Reading a nanobody interface with a YozE SAM-like protein

The target is a YozE SAM-like domain-containing protein from Bacillota: MPGTPIPWTFKTWIANFKGVNLPIGDLADDIMSDPDFPEVDSFNAIHDYLYEKASHPNVMETFILAWNFYQASK

The starting binder is a nanobody: QVQLQESGGGLVQAGGSLRLSCTTSGFTFEIVAVSWFRQAPGEEREFVGRITSGYGLLRYADSVKGRFTISRDNAKNTFYLQMNSLKTEDTAVYYCAATDRSTNLDYWGQGTQVTVSS

The predicted pose of the binder on its target:
């Protein structure tokens, strides 16, 4: 659909880190390959989703740091 | 040259457990996600579950949630499907599939038969 801009959200922001060899890159890879990832720009919604779905204990630490960077970049 | 190979299928009694393996090789770029599907004779292929490539986000079909677990061993390029509390309706050929990051193409294994007897 040309002419409909994608909202600037955490998901669209973190896409810029795909393939980066750092923890934020691993999280970006997860998010961008997950068709079920929440589209809402909500810390609590994303937090609850990751808490339920993550197979690795460090996902949440990485998310919290990424969210802080995202908020600072606005 | 891209290959996925399932193994670990067999005959098991209802209530039992079985672990399937999916060994991957030949990918030039990173695997984006690995999925498990199953197909019983005369039925359409059914999604079973998926793990994404970063830390690993998990999704399961409702019919297997709580009984099946997907995991991976990056050192062995292997993904696992642990199947517990098996039921006769779990009888199917199980396939693993992987998506290549650079092409968005899916690659499929040949499948492994799982038969659950009552």
């Amino acid at each position: 659909m040309p002419g409909t801009p994608i909202p600037w959200t955490f998901k669209t922001w973190i896409a810029n880190f795909k393939g980066v060899n750092l923890p934020i890159g691993d999280l970006a890879d997860d998010i961008m390959s997950d068709p079920d990832f929440p589209e809402v720009d909500s810390f609590n919604a994303i937090h609850d989703y990751l808490y339920e779905k993550a197979s690795h204990p460090n996902v949440m630490e990485t998310f919290i740091l990424a969210w802080n960077f995202y908020q600072a970049s606005k | 040259q891209v290959q996925l190979q399932e193994s670990g299928g067999g005959l098991v009694q209802a209530g039992g457990s079985l672990r399937l393996s999916c060994t991957t090789s030949g990918f030039t770029f990173e695997i984006v996600a690995v999925s498990w599907f199953r197909q019983a004779p005369g039925e359409e292929r059914e999604f079973v579950g998926r793990i994404t490539s970063g830390y690993g986000l998990l999704r399961y079909a409702d019919s297997v949630k709580g009984r099946f677990t997907i995991s991976r061993d990056n050192a062995k390029n292997t993904f696992y499907l642990q199947m517990n509390s098996l039921k006769t309706e779990d009888t199917a050929v199980y396939y693993c599939a992987a998506t290549d990051r650079s092409t968005n193409l899916d690659y499929w294994g040949q499948g492994t038969q799982v038969t659950v007897s009552s």

Nothing here is measured: both structures and binding outcomes are computational predictions. Numbering is sequential along each chain, with no antibody scheme.

The target site combines acidic Asp26, Asp29, Asp30, Asp34 and Asp36 with nonpolar Leu27, Leu50 and Val59, and includes a loop carrying Ala54, Ser55 and His56. The nanobody meets it mainly through CDR2, its second binding loop, with help from CDR1 and CDR3. Each step modifies the current lead, initially the starting design.

What does p.Arg50Ser + p.Leu57Arg do in CDR2? Predicted affinity falls sharply, and no reliable pose emerges. Binder Arg50 had formed salt bridges with target Asp34 and Asp36, which serine cannot make. Binder Leu57 had rested against target Leu50 and Ala54, probably poor company for a charge. Either replacement could be responsible.

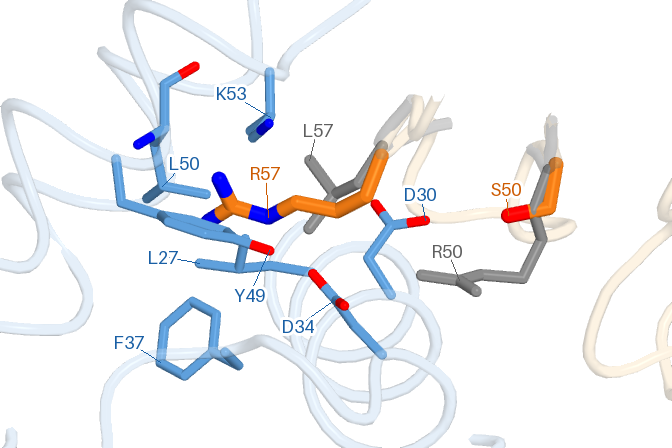
Replacements p.Arg50Ser + p.Leu57Arg are overlaid on the earlier pose, with old side chains gray, new ones orange and target residues, including Asp34 and Leu50, blue. The close-ups each come from a single predicted structure, whose polar contacts are dashed; the text follows the consensus of the predictions, so the two can differ.

How does p.Gly56Tyr + p.Arg59His fare? Predicted affinity is essentially unchanged, and the current lead stays. Binder Tyr56 keeps a backbone hydrogen bond to target Ser55 but loses the one to Asp30. Binder His59 exchanges a salt bridge with target Asp36 for a hydrogen bond to Asp34 and packing against Lys53. With a new salt bridge from binder Lys65 to target Glu52, gains and losses may cancel.

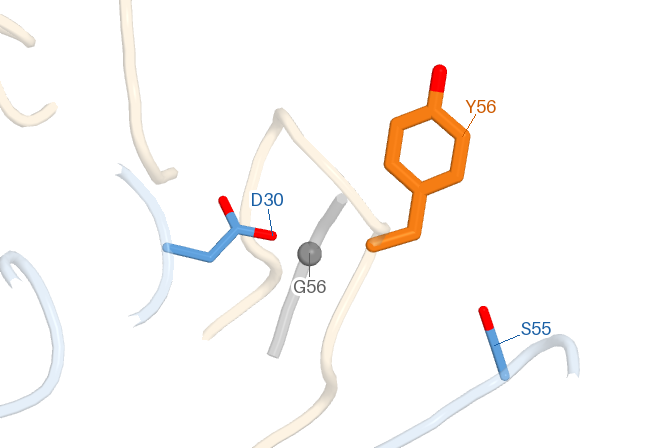
Replacement p.Gly56Tyr is shown with target Asp30 and Ser55.

What about p.Glu30Arg + p.Asn104Glu, in CDR1 and CDR3? The modelled interface improves, and this becomes the current lead. Neither new residue touches the target consistently. However, binder Glu30 had sat near target Asp29, so relief of repulsion between negative charges is a plausible explanation, although the two replacements are not separated.

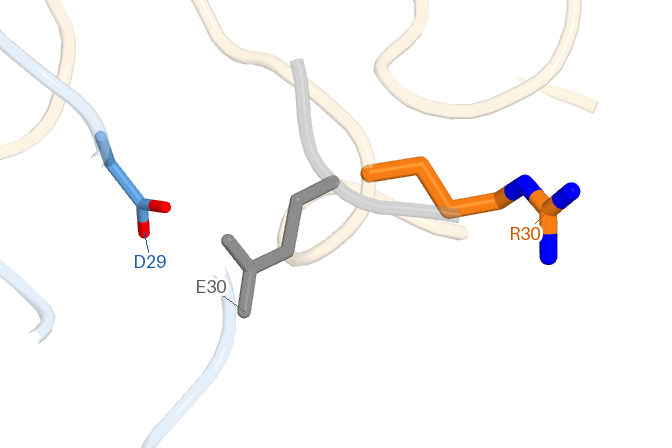
Replacement p.Glu30Arg is shown with target Asp29.

What follows from p.Ser53Gly + p.Tyr55Phe? The modelled interaction gets much weaker, leaving the pose uncertain. Binder Tyr55 had nestled against target Leu27 and Val59 and hydrogen-bonded to Thr62; phenylalanine lacks the hydroxyl for that bond. Binder Ser53 had only grazed target Asp30, but glycine there might loosen CDR2.

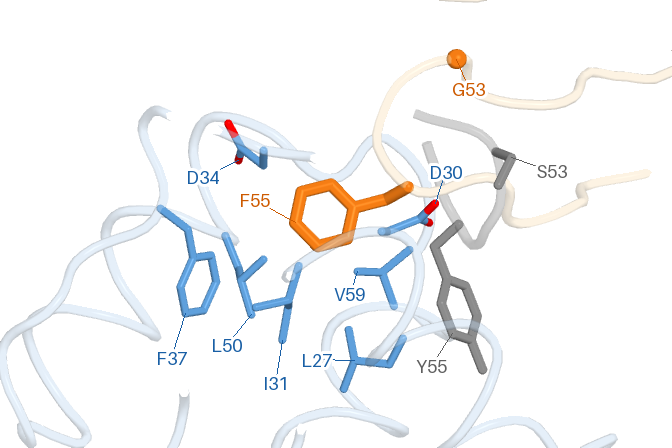
Replacements p.Ser53Gly + p.Tyr55Phe appear with target Leu27, Asp30 and Val59.

How does p.Arg50His + p.Leu58Ile compare? It comes out far behind in the prediction, with no dependable placement. In the current lead, binder Arg50 only brushes target Ser33, Asp34 and Pro35, while binder Leu58 bonds backbone to backbone with target Lys53. Isoleucine branches close to the backbone and might disturb that pairing.

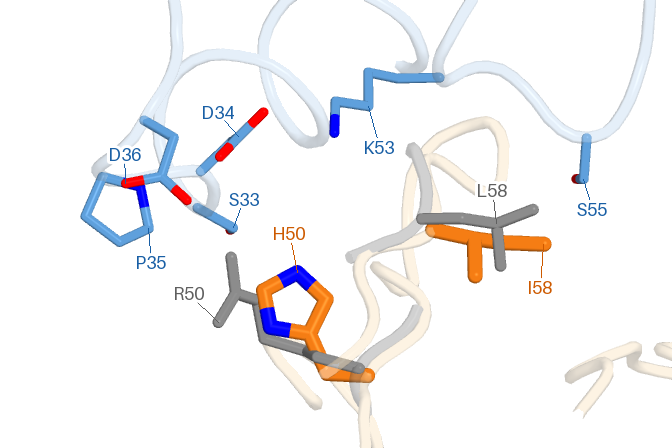
Replacements p.Arg50His + p.Leu58Ile are overlaid on the earlier pose beside target Asp34 and Lys53.

What happens with p.Thr52Arg + p.Gly56Ala? The modelled interface deteriorates severely, and its geometry is unresolved. Binder Thr52 had hydrogen-bonded to target Asp30, and binder Gly56 to target Ser55. Arginine has a suitable charge but may be too long to take over threonine's close contact.

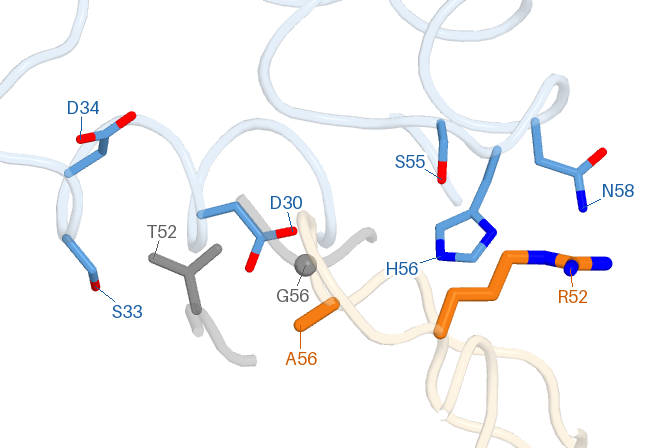
Replacements p.Thr52Arg + p.Gly56Ala appear with target Asp30 and Ser55.

Where does p.Arg50Leu + p.Ile51Leu leave the design? Predicted affinity falls steeply, without a trustworthy pose. Both original residues had touched the target only lightly, so contacts explain little. Losing positive charge near target Asp34, or reshaping the base of CDR2, could matter.

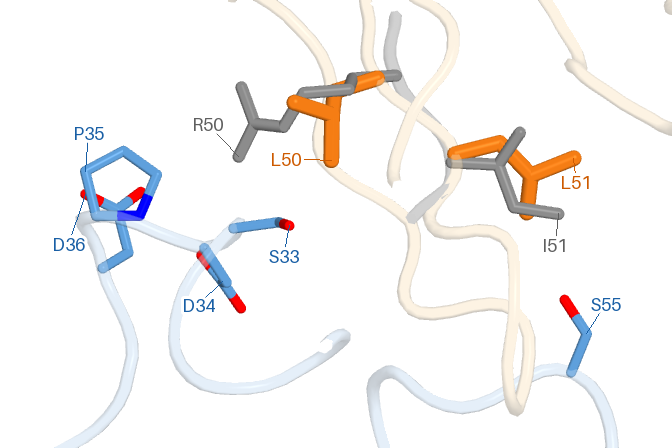
Replacements p.Arg50Leu + p.Ile51Leu appear with target Ser33, Asp34 and Ser55.

What is the effect of p.Gly54Arg + p.Arg101Tyr? The modelled interaction gets far weaker. Binder Arg54 gains a salt bridge with target Asp26. Binder Tyr101 gives up the bridge to target Asp29, instead packing there and bonding to the Gly19 backbone, while binder Arg30 takes up a bridge to that aspartate. These contacts do not explain so large a loss.

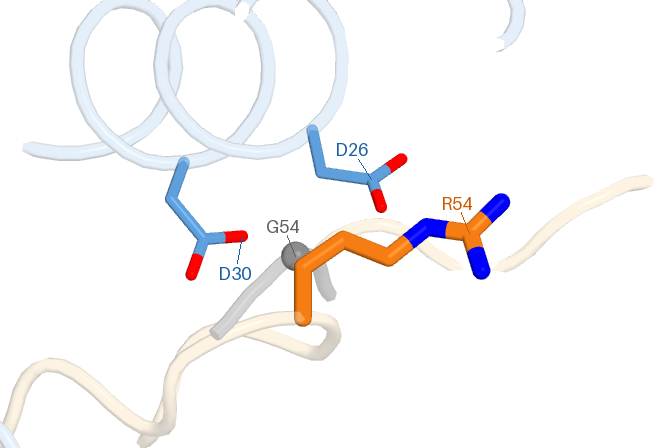
Replacement p.Gly54Arg is shown with target Asp26 and Asp30.

How about p.Val32Gln + p.Leu58Phe? This pair comes out well behind in the prediction and cannot be placed reliably. Binder Val32 had leaned on target Ser33, and binder Leu58 had paired with the backbone of target Lys53. Larger side chains may hinder these close approaches.

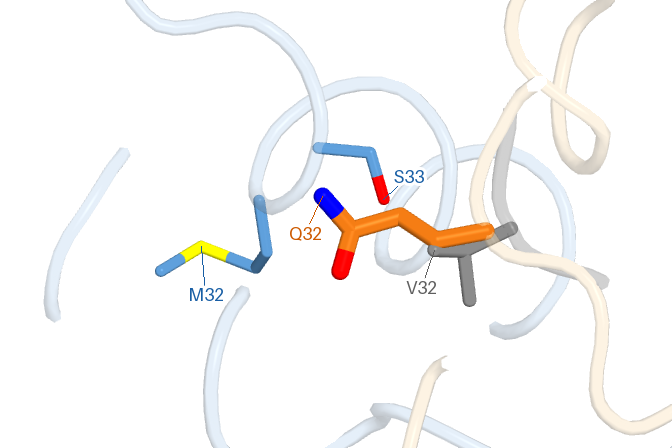
Replacement p.Val32Gln is overlaid on the earlier pose beside target Met32 and Ser33.

What comes of p.Tyr55Asn + p.Gly56Lys? Predicted affinity falls a long way, and the pose is unclear. Asparagine is probably too small and polar to cover target Leu27 and Val59 as the ring did. Lysine meanwhile adds a long, charged side chain where the binder backbone meets target Ser55.

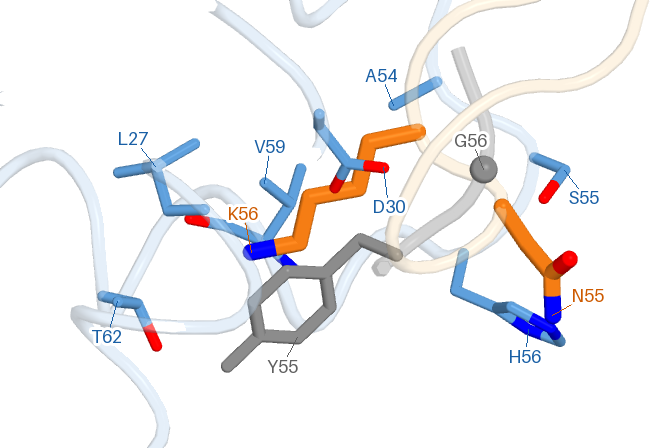
Replacements p.Tyr55Asn + p.Gly56Lys are overlaid on the earlier pose beside target Leu27, Ser55 and Val59.

What does p.Ser53Lys + p.Ser102Asp bring? Predicted affinity rises, and both replacements join the current lead. Binder Lys53 only skims target Asp30, as serine did, and binder position 102 still makes no lasting contact. Its neighbor Arg101, however, now packs against target Gly19 and Asp29. The pair may help by settling CDR3 or by bringing positive charge near the acidic helix.

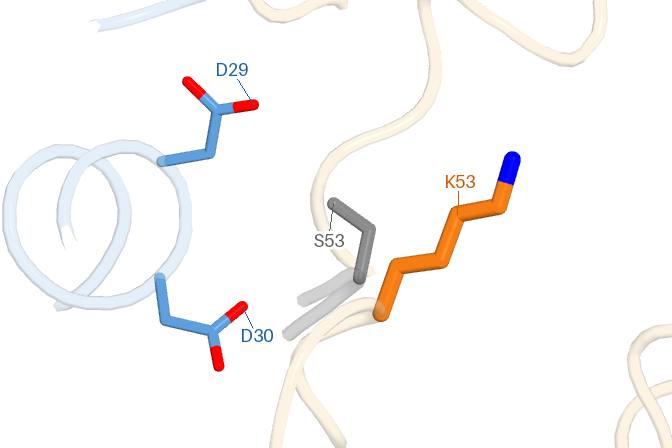
Replacement p.Ser53Lys is shown with target Asp29 and Asp30.

How does p.Tyr55Phe + p.Arg101Tyr turn out? The modelled interaction gets weaker. Binder Phe55 preserves the ring packing and backbone bonds but loses the hydrogen bond to target Thr62. Binder Tyr101 reaches target Lys18 and bonds to the Gly19 backbone, but forfeits the Asp29 salt bridge. The new contacts apparently do not repay those losses.

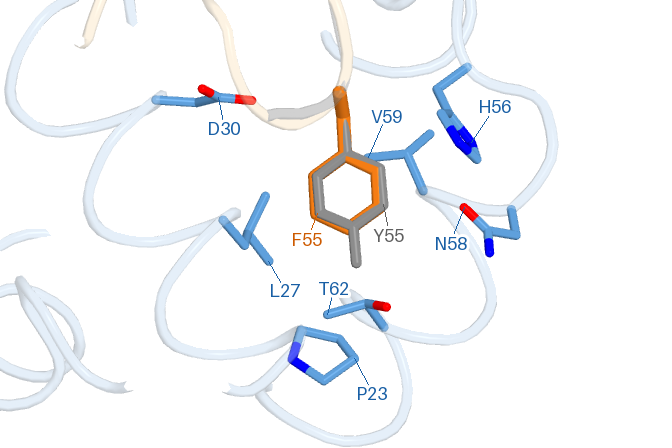
Replacement p.Tyr55Phe is shown with target Leu27, Val59 and Thr62.

What about p.Ala33Gly + p.Gly56Ile? The modelled interface deteriorates greatly, with no convincing pose. Binder Ala33 had hardly reached target Ser33, whereas binder Gly56 had paired with the backbone of target Ser55. Since tyrosine at 56 was tolerated in an earlier pair, bulk alone is an unlikely cause; isoleucine's branching or a looser CDR1 may contribute.

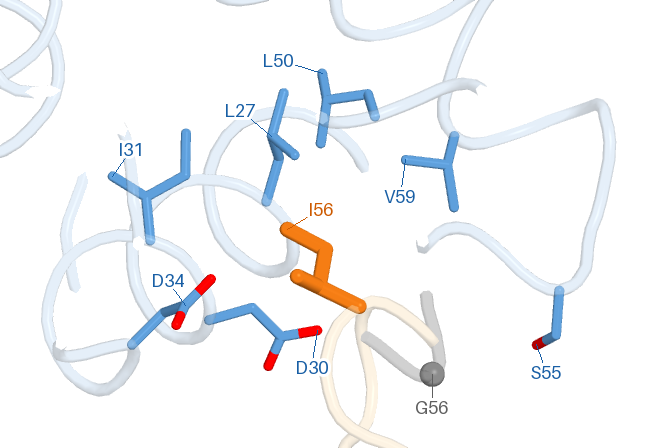
Replacement p.Gly56Ile is shown with target Asp30, Ser55 and Val59.

What results from p.Tyr55Gln + p.Arg59Tyr? The design comes out behind in the prediction. Binder Gln55 keeps much of the packing and bonds to the backbone of target Pro23, but loses hydrogen bonds to target Thr62, Ser55 and His56. Binder Tyr59 trades the salt bridge with target Asp36 for a hydrogen bond to Asp34. Histidine made a similar trade in a neutral step, which tentatively points to position 55.

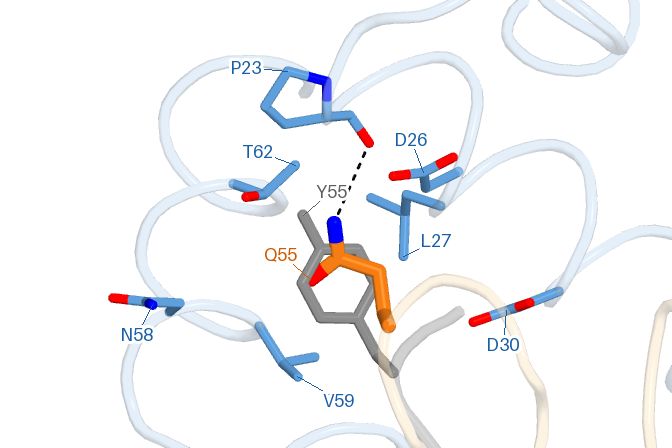
Replacement p.Tyr55Gln is shown with target Pro23, Leu27 and Thr62.

How does p.Thr52Ser + p.Leu58Ile perform? Predicted affinity falls heavily, and no pose is secure. Serine keeps a hydroxyl but lacks the methyl group that may help threonine fit against target Asp30. Isoleucine again might strain the backbone pairing with target Lys53. Chemically similar residues need not be interchangeable.

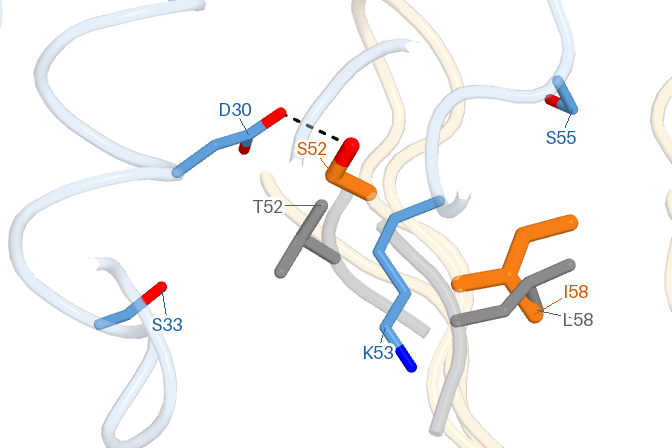
Replacements p.Thr52Ser + p.Leu58Ile appear with target Asp30 and Lys53.

What happens with p.Gly54Gln + p.Tyr55Gln? The modelled interaction gets much weaker, and its arrangement is in doubt. Both original residues had made backbone hydrogen bonds to target Asp30. Binder Gln55 held a pose in another pairing, so a side chain at 54 may add to the cost of losing the ring.

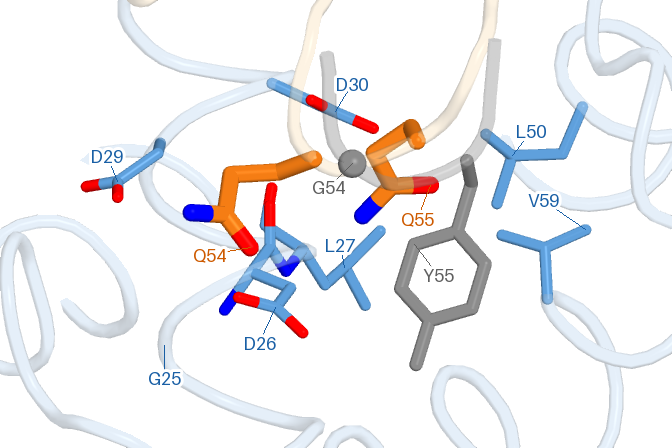
Replacements p.Gly54Gln + p.Tyr55Gln are overlaid on the earlier pose beside target Asp26, Leu27 and Asp30.

How does p.Tyr55His + p.Leu57Asp fare? The modelled interface deteriorates badly, giving no credible pose. Histidine probably cannot match tyrosine's reach to target Thr62. Binder Leu57 had lain against target Asp30, Asp34, Leu50 and Ala54, where aspartate would likely meet repulsion and sacrifice nonpolar packing.

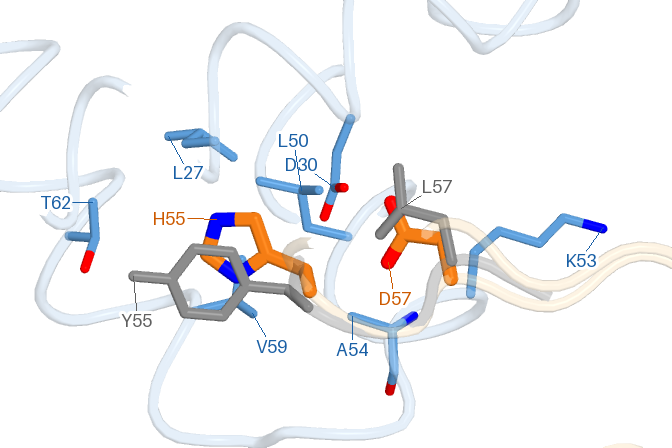
Replacements p.Tyr55His + p.Leu57Asp are overlaid on the earlier pose beside target Asp30, Leu50 and Thr62.

The best design of the series carries p.Glu30Arg + p.Ser53Lys + p.Ser102Asp + p.Asn104Glu. It comes out far ahead of the start in the prediction, with moderate confidence in its interface.

Its sequence is: QVQLQESGGGLVQAGGSLRLSCTTSGFTFRIVAVSWFRQAPGEEREFVGRITKGYGLLRYADSVKGRFTISRDNAKNTFYLQMNSLKTEDTAVYYCAATDRDTELDYWGQGTQVTVSS

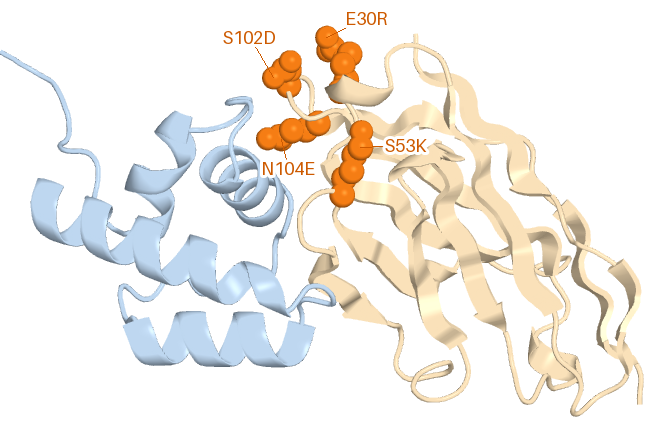
The final complex shows the target in pale blue and the binder in pale orange, with side chains that differ from the start as orange spheres.

What, then, does this target want? The predictions favor a preserved CDR2 core. Binder Tyr55 supplies a ring for target Leu27 and Val59 and a hydroxyl for Thr62. Binder Leu57 offers nonpolar packing to target Leu50 and Ala54, and binder Thr52 a short hydrogen-bonding side chain to target Asp30. Binder Gly54, Gly56 and Leu58 bond through their backbones to target Asp30, Ser55 and Lys53, respectively.

Around that core, the predictions favor positive charge facing the acids: binder Arg101 at target Asp29, binder Arg50 near target Ser33 and Asp34, and, perhaps less strictly, binder Arg59 at target Asp36. Because every step pairs replacements, individual preferences remain inferences. They argue for adjusting the edge of the interface while avoiding acidic side chains beside the target's aspartates and, in the binder, charge at 57, bulk at 54, or the loss of Thr52, Tyr55 or Leu58.